# Side-chain swaps in a minibinder against MK0400

The target is the UPF0200 protein MK0400 from Methanopyrus kandleri.

Target sequence: MLICVVGMPGAGKGEFVKVAREEGIPVVVMGDAVRREAERRGMDVGEMAKRLREERGMDAVARLVEEDVERELRRAGVVVIDGIRNPEELEYFRDRFGERSVIVVAIHASPQTRFERLRIRGREDDPDTKREFEERDERELGFGIGDVISRADVMIVNERVSLPEFREKCRMVIRAILRGDPDDLPGGFDHLRVPD

Starting binder sequence: DELKKIFDELMKALKKVADEIAKELDEEERKELEEFFENTKKTYEKEFKEAKNPEEKISVIKIAKNMFSFKFNFLLRELAKR

This is the structural model for those sequences.
């Protein structure tokens, strides 16, 4: 079972990942493979992400982490994948690990809320101006993330909720996925079907 | 109670499935599966004991079953490639 979490920058994927780890689920961070490759080549991480996909195909980063994903699946039978950017990466994992073994969870928040969260977070690569924020969003959309989000199996909205409330939503979604029972999801998730 | 009995019977049935899969595995893979089984069983025994009500106990039973099924399905797919 692969639980692929996706969301625009600042949507709240980090909290979903933390909750998954608390539930004892291993996590593979696709961006870590890109960062390692960028460091090896002395290249900017954003440029490396683009270059890998241009040179090796849109599923290049999925191929880079495949052994890590296999290792975690071998250990635990389930893994959260953080950092899916396009449909080709999902197709790679479905072909490798089984068509019914991939569930896509999208985390959503409004652009204004995401921008405010990124400004407060203040990491070196985080946008500091509205213009920089919009440019980062366009870059992520250019990778194909919008196609993944729009086709997700589950959507968790991280808007106008407290941190404890959002974390509880994440826990409920994770446990419902593991249980294979769509009736246990919060409202708006009635369409999730987990394979038998 | 009745739910505890159901949990224990599920663990016994899953052990039989694990033992059948183990027949097709090498020594290192068998050891890994055995460790997974014992650790996962202990995890969900603890969650079952700590569950506050029958609905939560039923949820633990369903999750435990599927956690084992995810591991078994992975192993069966890997075996089919050999």
């Amino acid at each position: 079972m692969l639980i692929c979490v996706v969301g625009m920058p600042g949507a709240g994927k980090g909290e979903f990942v933390k909750v998954a780890r608390e539930e004892g689920i291993p996590v593979v961070v696709m961006g870590d493979a890109v960062r390692r490759e960028a460091e090896r080549r002395g290249m900017d991480v954003g440029e490396m992400a683009k270059r890998l996909r241009e040179e090796r195909g849109m599923d290049a980063v999925a191929r880079l982490v495949e052994e890590d994903v296999e290792r975690e699946l071998r250990r635990a039978g389930v893994v959260v994948i953080d950092g899916i950017r396009n449909p080709e990466e999902l197709e790679y994992f479905r072909d490798r690990f089984g068509e019914r073994s991939v569930i896509v969870v999208a985390i959503h928040a409004s652009p204004q809320t995401r921008f405010e969260r990124l400004r407060i977070r203040g990491r070196e690569d985080d946008p500091d101006t509205k213009r920089e924020f919009e440019e980062r969003d366009e870059r992520e959309l250019g990778f194909g993330i919008g196609d993944v989000i729009s086709r997700a199996d589950v959507m968790i909205v991280n808007e106008r909720v407290s941190l404890p409330e959002f974390r509880e939503k994440c826990r409920m979604v994770i446990r419902a996925i593991l249980r294979g029972d769509p009736d246990d999801l919060p409202g708006g998730f009635d369409h999730l079907r987990v394979p038998d | 109670d009745e739910l505890k009995k159901i949990f224990d019977e599920l663990m016994k049935a899953l052990k039989k499935v694990a033992d059948e899969i183990a027949k097709e595995l090498d020594e290192e893979e068998r050891k890994e599966l055995e460790e997974f089984f014992e650790n996962t069983k202990k995890t969900y025994e603890k969650e079952f004991k700590e569950a506050k009500n029958p609905e939560e106990k039923i949820s633990v039973i369903k999750i435990a079953k599927n956690m084992f099924s995810f591991k078994f399905n992975f192993l069966l797919r890997e075996l089919a490639k050999r």

All structures and binding effects described here are computed predictions, not experimental findings.

## T43K/F70H/K71Q/N73D

With T43K/F70H/K71Q/N73D, the binder is predicted to hold the target slightly more tightly than the starting design does. On binder helix 2, K43 hydrogen-bonds to the backbone of target E23, whereas threonine has no lasting partner. On helix 3, Q71 keeps the lysine's bond to the backbone of target R74 and adds one to L73. H70 retains target M1 but gives up G77 and L178, and D73 makes no stable contact. The added backbone bonds may outweigh the lost packing. This variant becomes the parent sequence, the base for further swaps.

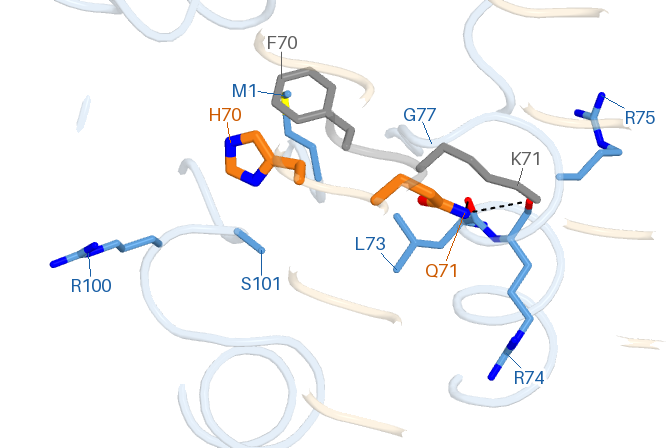
K71Q and F70H near target M1, L73 and R74, with old side chains gray, new ones orange and target residues blue. Dashes in these pictures mark polar contacts in a single prediction; the discussion ignores those that don't recur across predictions.

## S59E/M67I

S59E/M67I in binder helix 3 is expected to raise affinity for the target. S59 hydrogen-bonds to target R179, whereas E59 forms salt bridges with both R175 and R179. I67 keeps the methionine's contact with target V78 but not G77, and binder H70 gains a hydrogen bond to target S101. Matching a carboxylate to the paired arginines is the likelier source of the gain, although neither swap is tested alone. Both are carried forward.

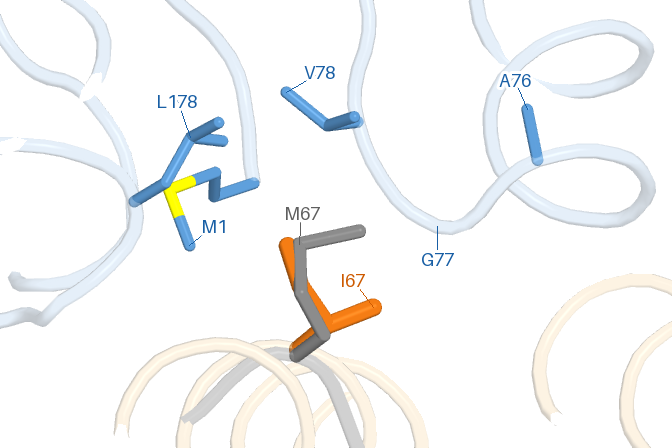
M67I beside target G77, V78 and L178.

## E47Q/I67R/Q71L/F74D

Relative to the parent sequence, E47Q/I67R/Q71L/F74D is predicted to strongly disfavor complex formation. No reliable bound arrangement emerges, so only the old contacts offer clues. Q47 lacks the charge that pairs with target R175, and the L71 side chain cannot hydrogen-bond. R67 and D74 put charges where hydrophobic side chains meet target V78, L73 and F97, which is probably costly. The parent sequence is retained.

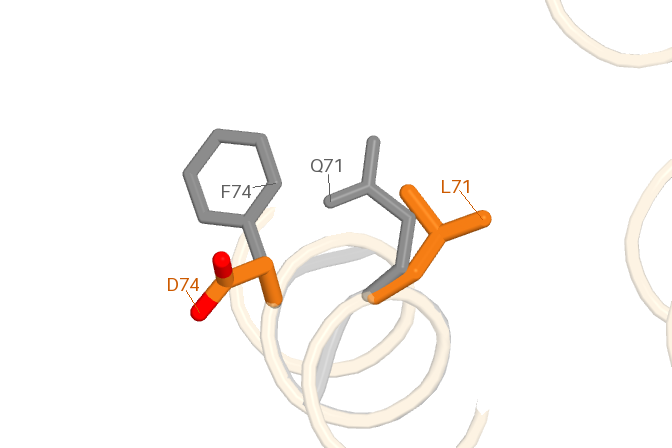
F74D and Q71L, with the old binder overlaid on the new pose and no target residue near enough to draw.

## A13E/E38D/K65R/S69L

Within the binder, the A13E/E38D/K65R/S69L change slightly increases predicted affinity. None of the replaced residues engages the target consistently, but three of the new ones reach its C-terminal loop. On helix 3, L69 rests against target L185 and F189, while R65 lies along L192 and V194 and bonds to the L192 backbone. E13 on helix 1 also touches target L192, and D38 stays free. Covering this hydrophobic loop plausibly explains the small gain. All four swaps enter the parent sequence.

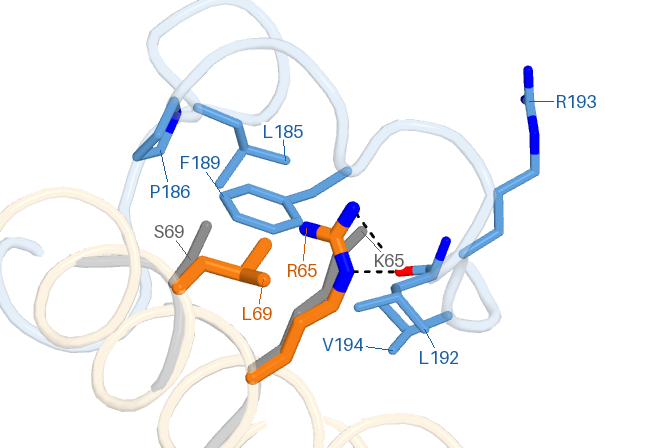
K65R and S69L near target L185, F189, L192 and V194, with the old binder overlaid on the new pose.

## K43Y/E59Q/N66Q/F74M

With K43Y/E59Q/N66Q/F74M, modelled binding is much looser, and the binder shifts position. Q59 loses the salt bridges to target R175 and R179. M74 meets target R100 instead of the phenylalanine's site among E70, L73, R74 and F97. Y43 and Q66 still bond to the target backbone, but apparently do not compensate. The swaps are discarded.

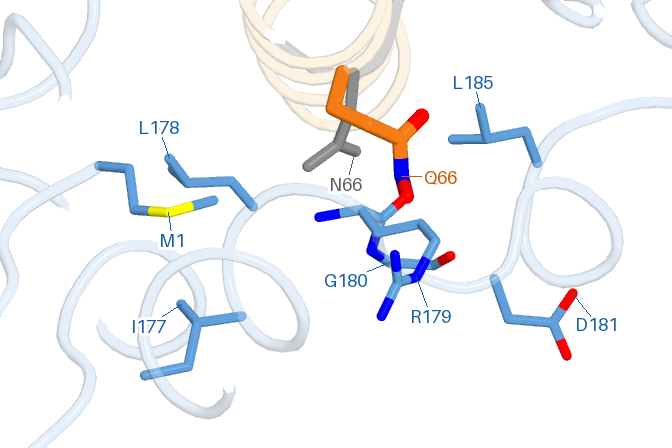
N66Q beside target L178, R179 and G180.

## I58Y/N66Q/Q71D/R77W

I58Y/N66Q/Q71D/R77W in binder helix 3 is expected to lower affinity sharply, and the complex cannot be modelled with confidence. In the parent sequence, N66 bonds to the target backbone at L178, Q71 at L73 and R74, and R77 at D95, while I58 only grazes the target's C-terminus. Changing the reach or hydrogen-bond donors of these side chains may disrupt those bonds. None of the swaps is kept.

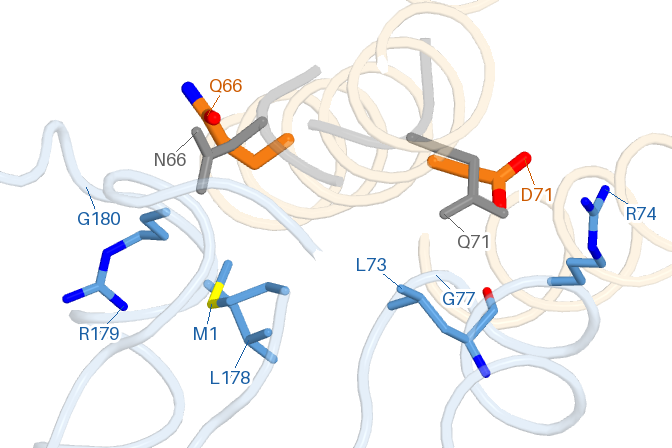
N66Q and Q71D with target L73, R74, L178 and R179.

## K43T/L69G

Compared with the parent sequence, K43T/L69G seems to disfavor complex formation in the prediction. T43 loses the lysine's bonds to the backbone of target E23 and G24, and G69 has no side chain to cover target L185 and F189. Glycine may also destabilize helix 3. Either swap could account for the decline, and both are dropped.

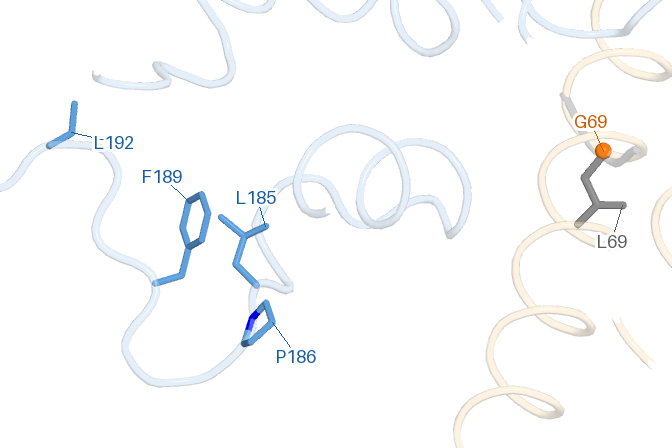
L69G opposite target L185, P186, F189 and L192.

## I58G/K62E/I67Y/E78Q

The I58G/K62E/I67Y/E78Q change in helix 3 greatly decreases the binder's computed affinity. E62 gains a salt bridge to target R179, and Y67 reaches target A76, V78 and L178. However, position 62 leaves target V194, Q78 loses the salt bridge to target R96, and binder E32 loses its bridge to target R74. These losses, perhaps with a helix weakened by G58, appear to outweigh the new contacts. The parent sequence stands.

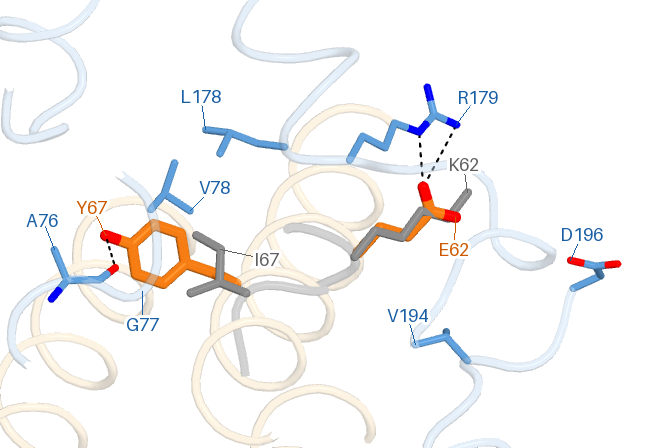
I67Y and K62E near target A76, V78, R179 and V194.

## V17I/K42A/R65K/R77S

With V17I/K42A/R65K/R77S, the binder is predicted to bind much like the parent sequence. K65 loses the arginine's hold on target L192 and V194, and S77 loses the bond to the target D95 backbone. Binder positions 17 and 42 have little or no contact to lose. Both arginines therefore look dispensable, but the variant is not adopted.

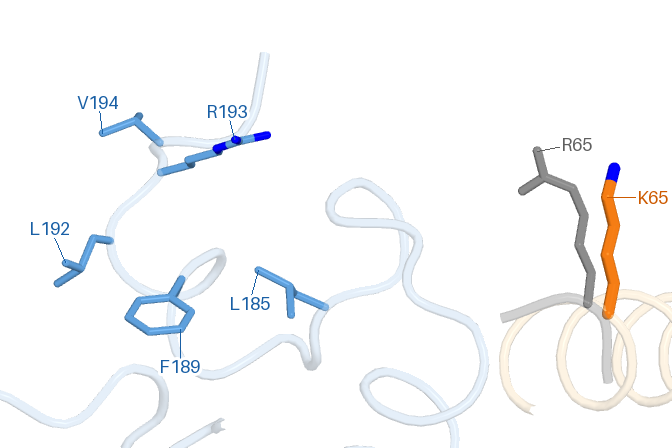
R65K beside target L192, R193 and V194.

## I63M/N66V/I67W/F74H

I63M/N66V/I67W/F74H in binder helix 3 is expected to lower affinity severely, and it yields no dependable placement on the target. Valine cannot reproduce the N66 bond to the target L178 backbone, and histidine is more polar than the phenylalanine lying against target L73 and F97. W67 may crowd target G77, while M63 may fit less well among R175, L178 and R179. The swaps are set aside.

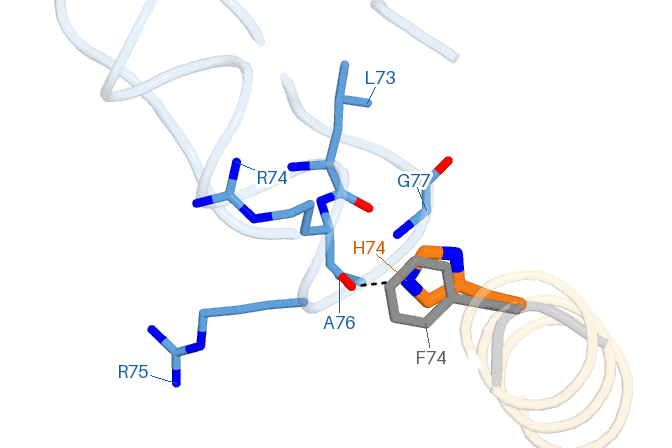
F74H near target L73 and R74, with the old binder overlaid on the new pose.

## V17L/E59Y/R65V/D73F

Relative to the parent sequence, V17L/E59Y/R65V/D73F strongly disfavors the modelled complex. Y59 touches target R179 and hydrogen-bonds to D184, but forfeits the salt bridges to R175 and R179. Binder positions 17, 65 and 73 all disengage from the target's C-terminal loop. Because the R65 contacts are lost harmlessly in the R65K variant, the missing charge at 59 is a more plausible cause. The parent sequence is unchanged.

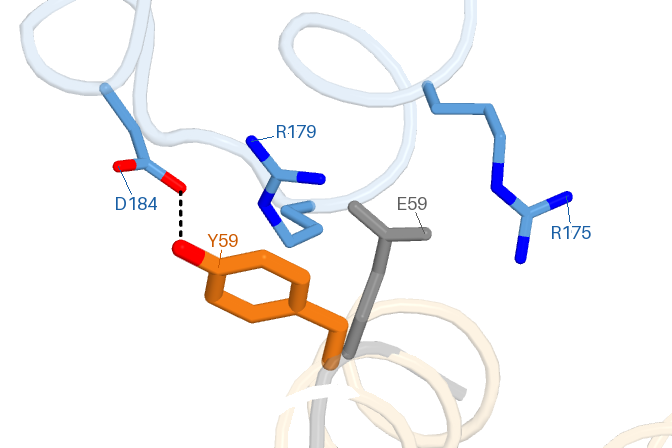
E59Y with target R175, R179 and D184.

## V17I/E24L/K31E/V60T

Within the binder, the V17I/E24L/K31E/V60T change does not appreciably alter predicted affinity. Positions 24 and 31 have no regular target partner, position 60 only brushes target R175 with either side chain, and I17 loses a marginal approach to target F189 and L192. Binder I6, E13 and I61 also release the C-terminal loop, suggesting that their contacts contribute little. The swaps are not carried forward.

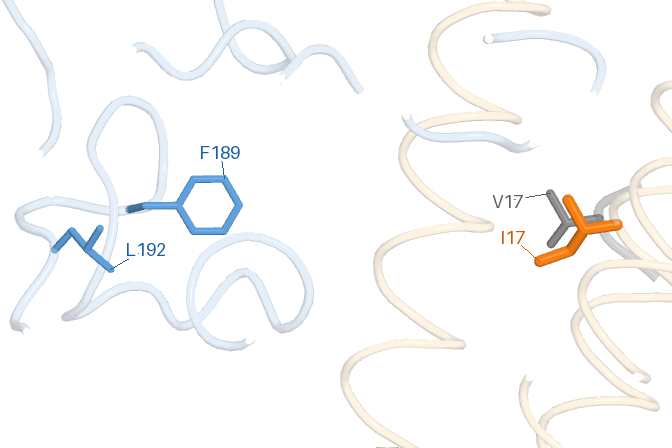
V17I near target F189 and L192.

## H70S/R77A

H70S/R77A in binder helix 3 is expected to leave affinity essentially intact. S70 loses the histidine's bond to target S101 and scarcely reaches M1, while A77 loses the bond to the target D95 backbone. The salt bridge from binder E32 to target R74 also disappears, so none of these interactions seems essential. The parent sequence is kept.

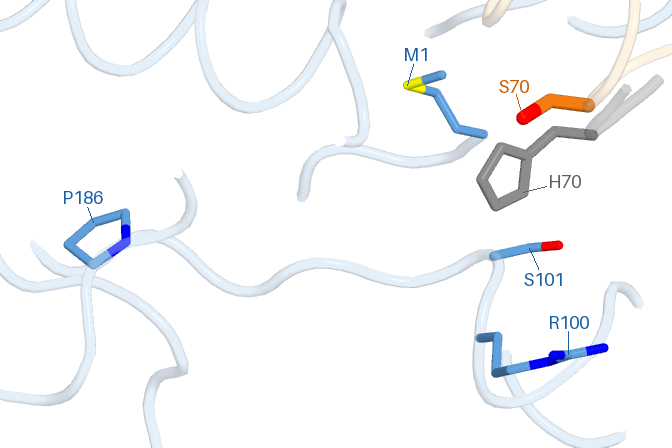
H70S beside target M1, R100 and S101.

## E13L/V17L/F36R/Q71W

Against the parent sequence, E13L/V17L/F36R/Q71W is computed to make complex formation far less favorable, with the binder displaced. R36 replaces phenylalanine packing at target A76 and G77 with a positive charge beside R75. W71 keeps the bond to the target R74 backbone but loses that to L73, and L13 and L17 make no lasting contact. Charge repulsion and added bulk may both contribute. The variant is rejected.

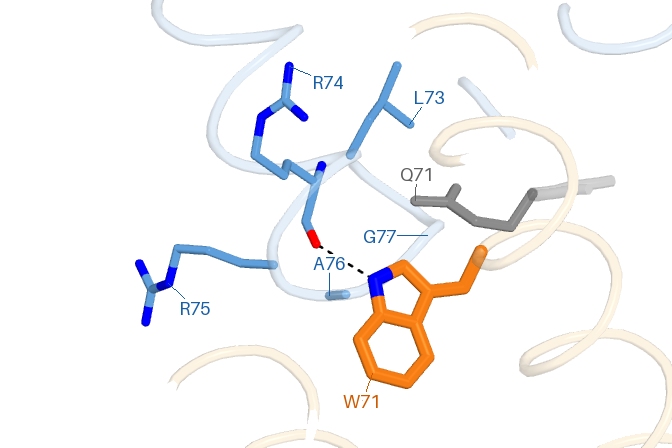
Q71W alongside target L73, R74, A76 and G77.

## Final design and target preferences

The best design is the variant that adds A13E/E38D/K65R/S69L to T43K/F70H/K71Q/N73D and S59E/M67I. It is predicted to bind far better than the starting design, with a confidently modelled interface.

Final binder sequence: DELKKIFDELMKELKKVADEIAKELDEEERKELEEFFDNTKKKYEKEFKEAKNPEEKIEVIKIARNIFLHQFDFLLRELAKR

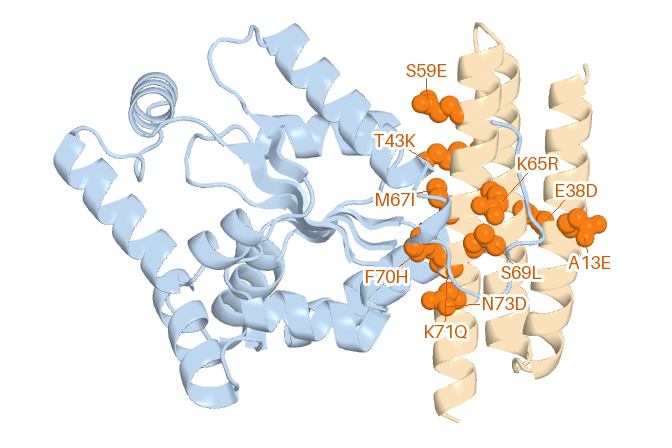
The final complex, with the target pale blue, the binder pale orange and side chains that differ from the start as orange spheres.

The predictions favor an interface carried mainly by binder helix 3, although each position's role is inferred from grouped swaps. They favor glutamate at 59 facing target R175 and R179, phenylalanine at 74 against target L73 and F97, and the amides N66 and Q71 bonding to the target backbone. Aliphatic side chains suit binder positions 63 and 67. On helix 2, F36 supplies packing and E47 pairs with target R175. Binder K43, which bonds to the backbone, and L69, which covers target L185 and F189, appear helpful as a pair, whereas positions 65, 70 and 77 tolerate some smaller residues.

The predictions disfavor variants that remove the charge at binder position 59, replace N66 or F74, put leucine, aspartate or tryptophan at 71, place a large side chain at 67, or bring a positive charge near target R75. New contacts elsewhere do not appear to make up for these changes.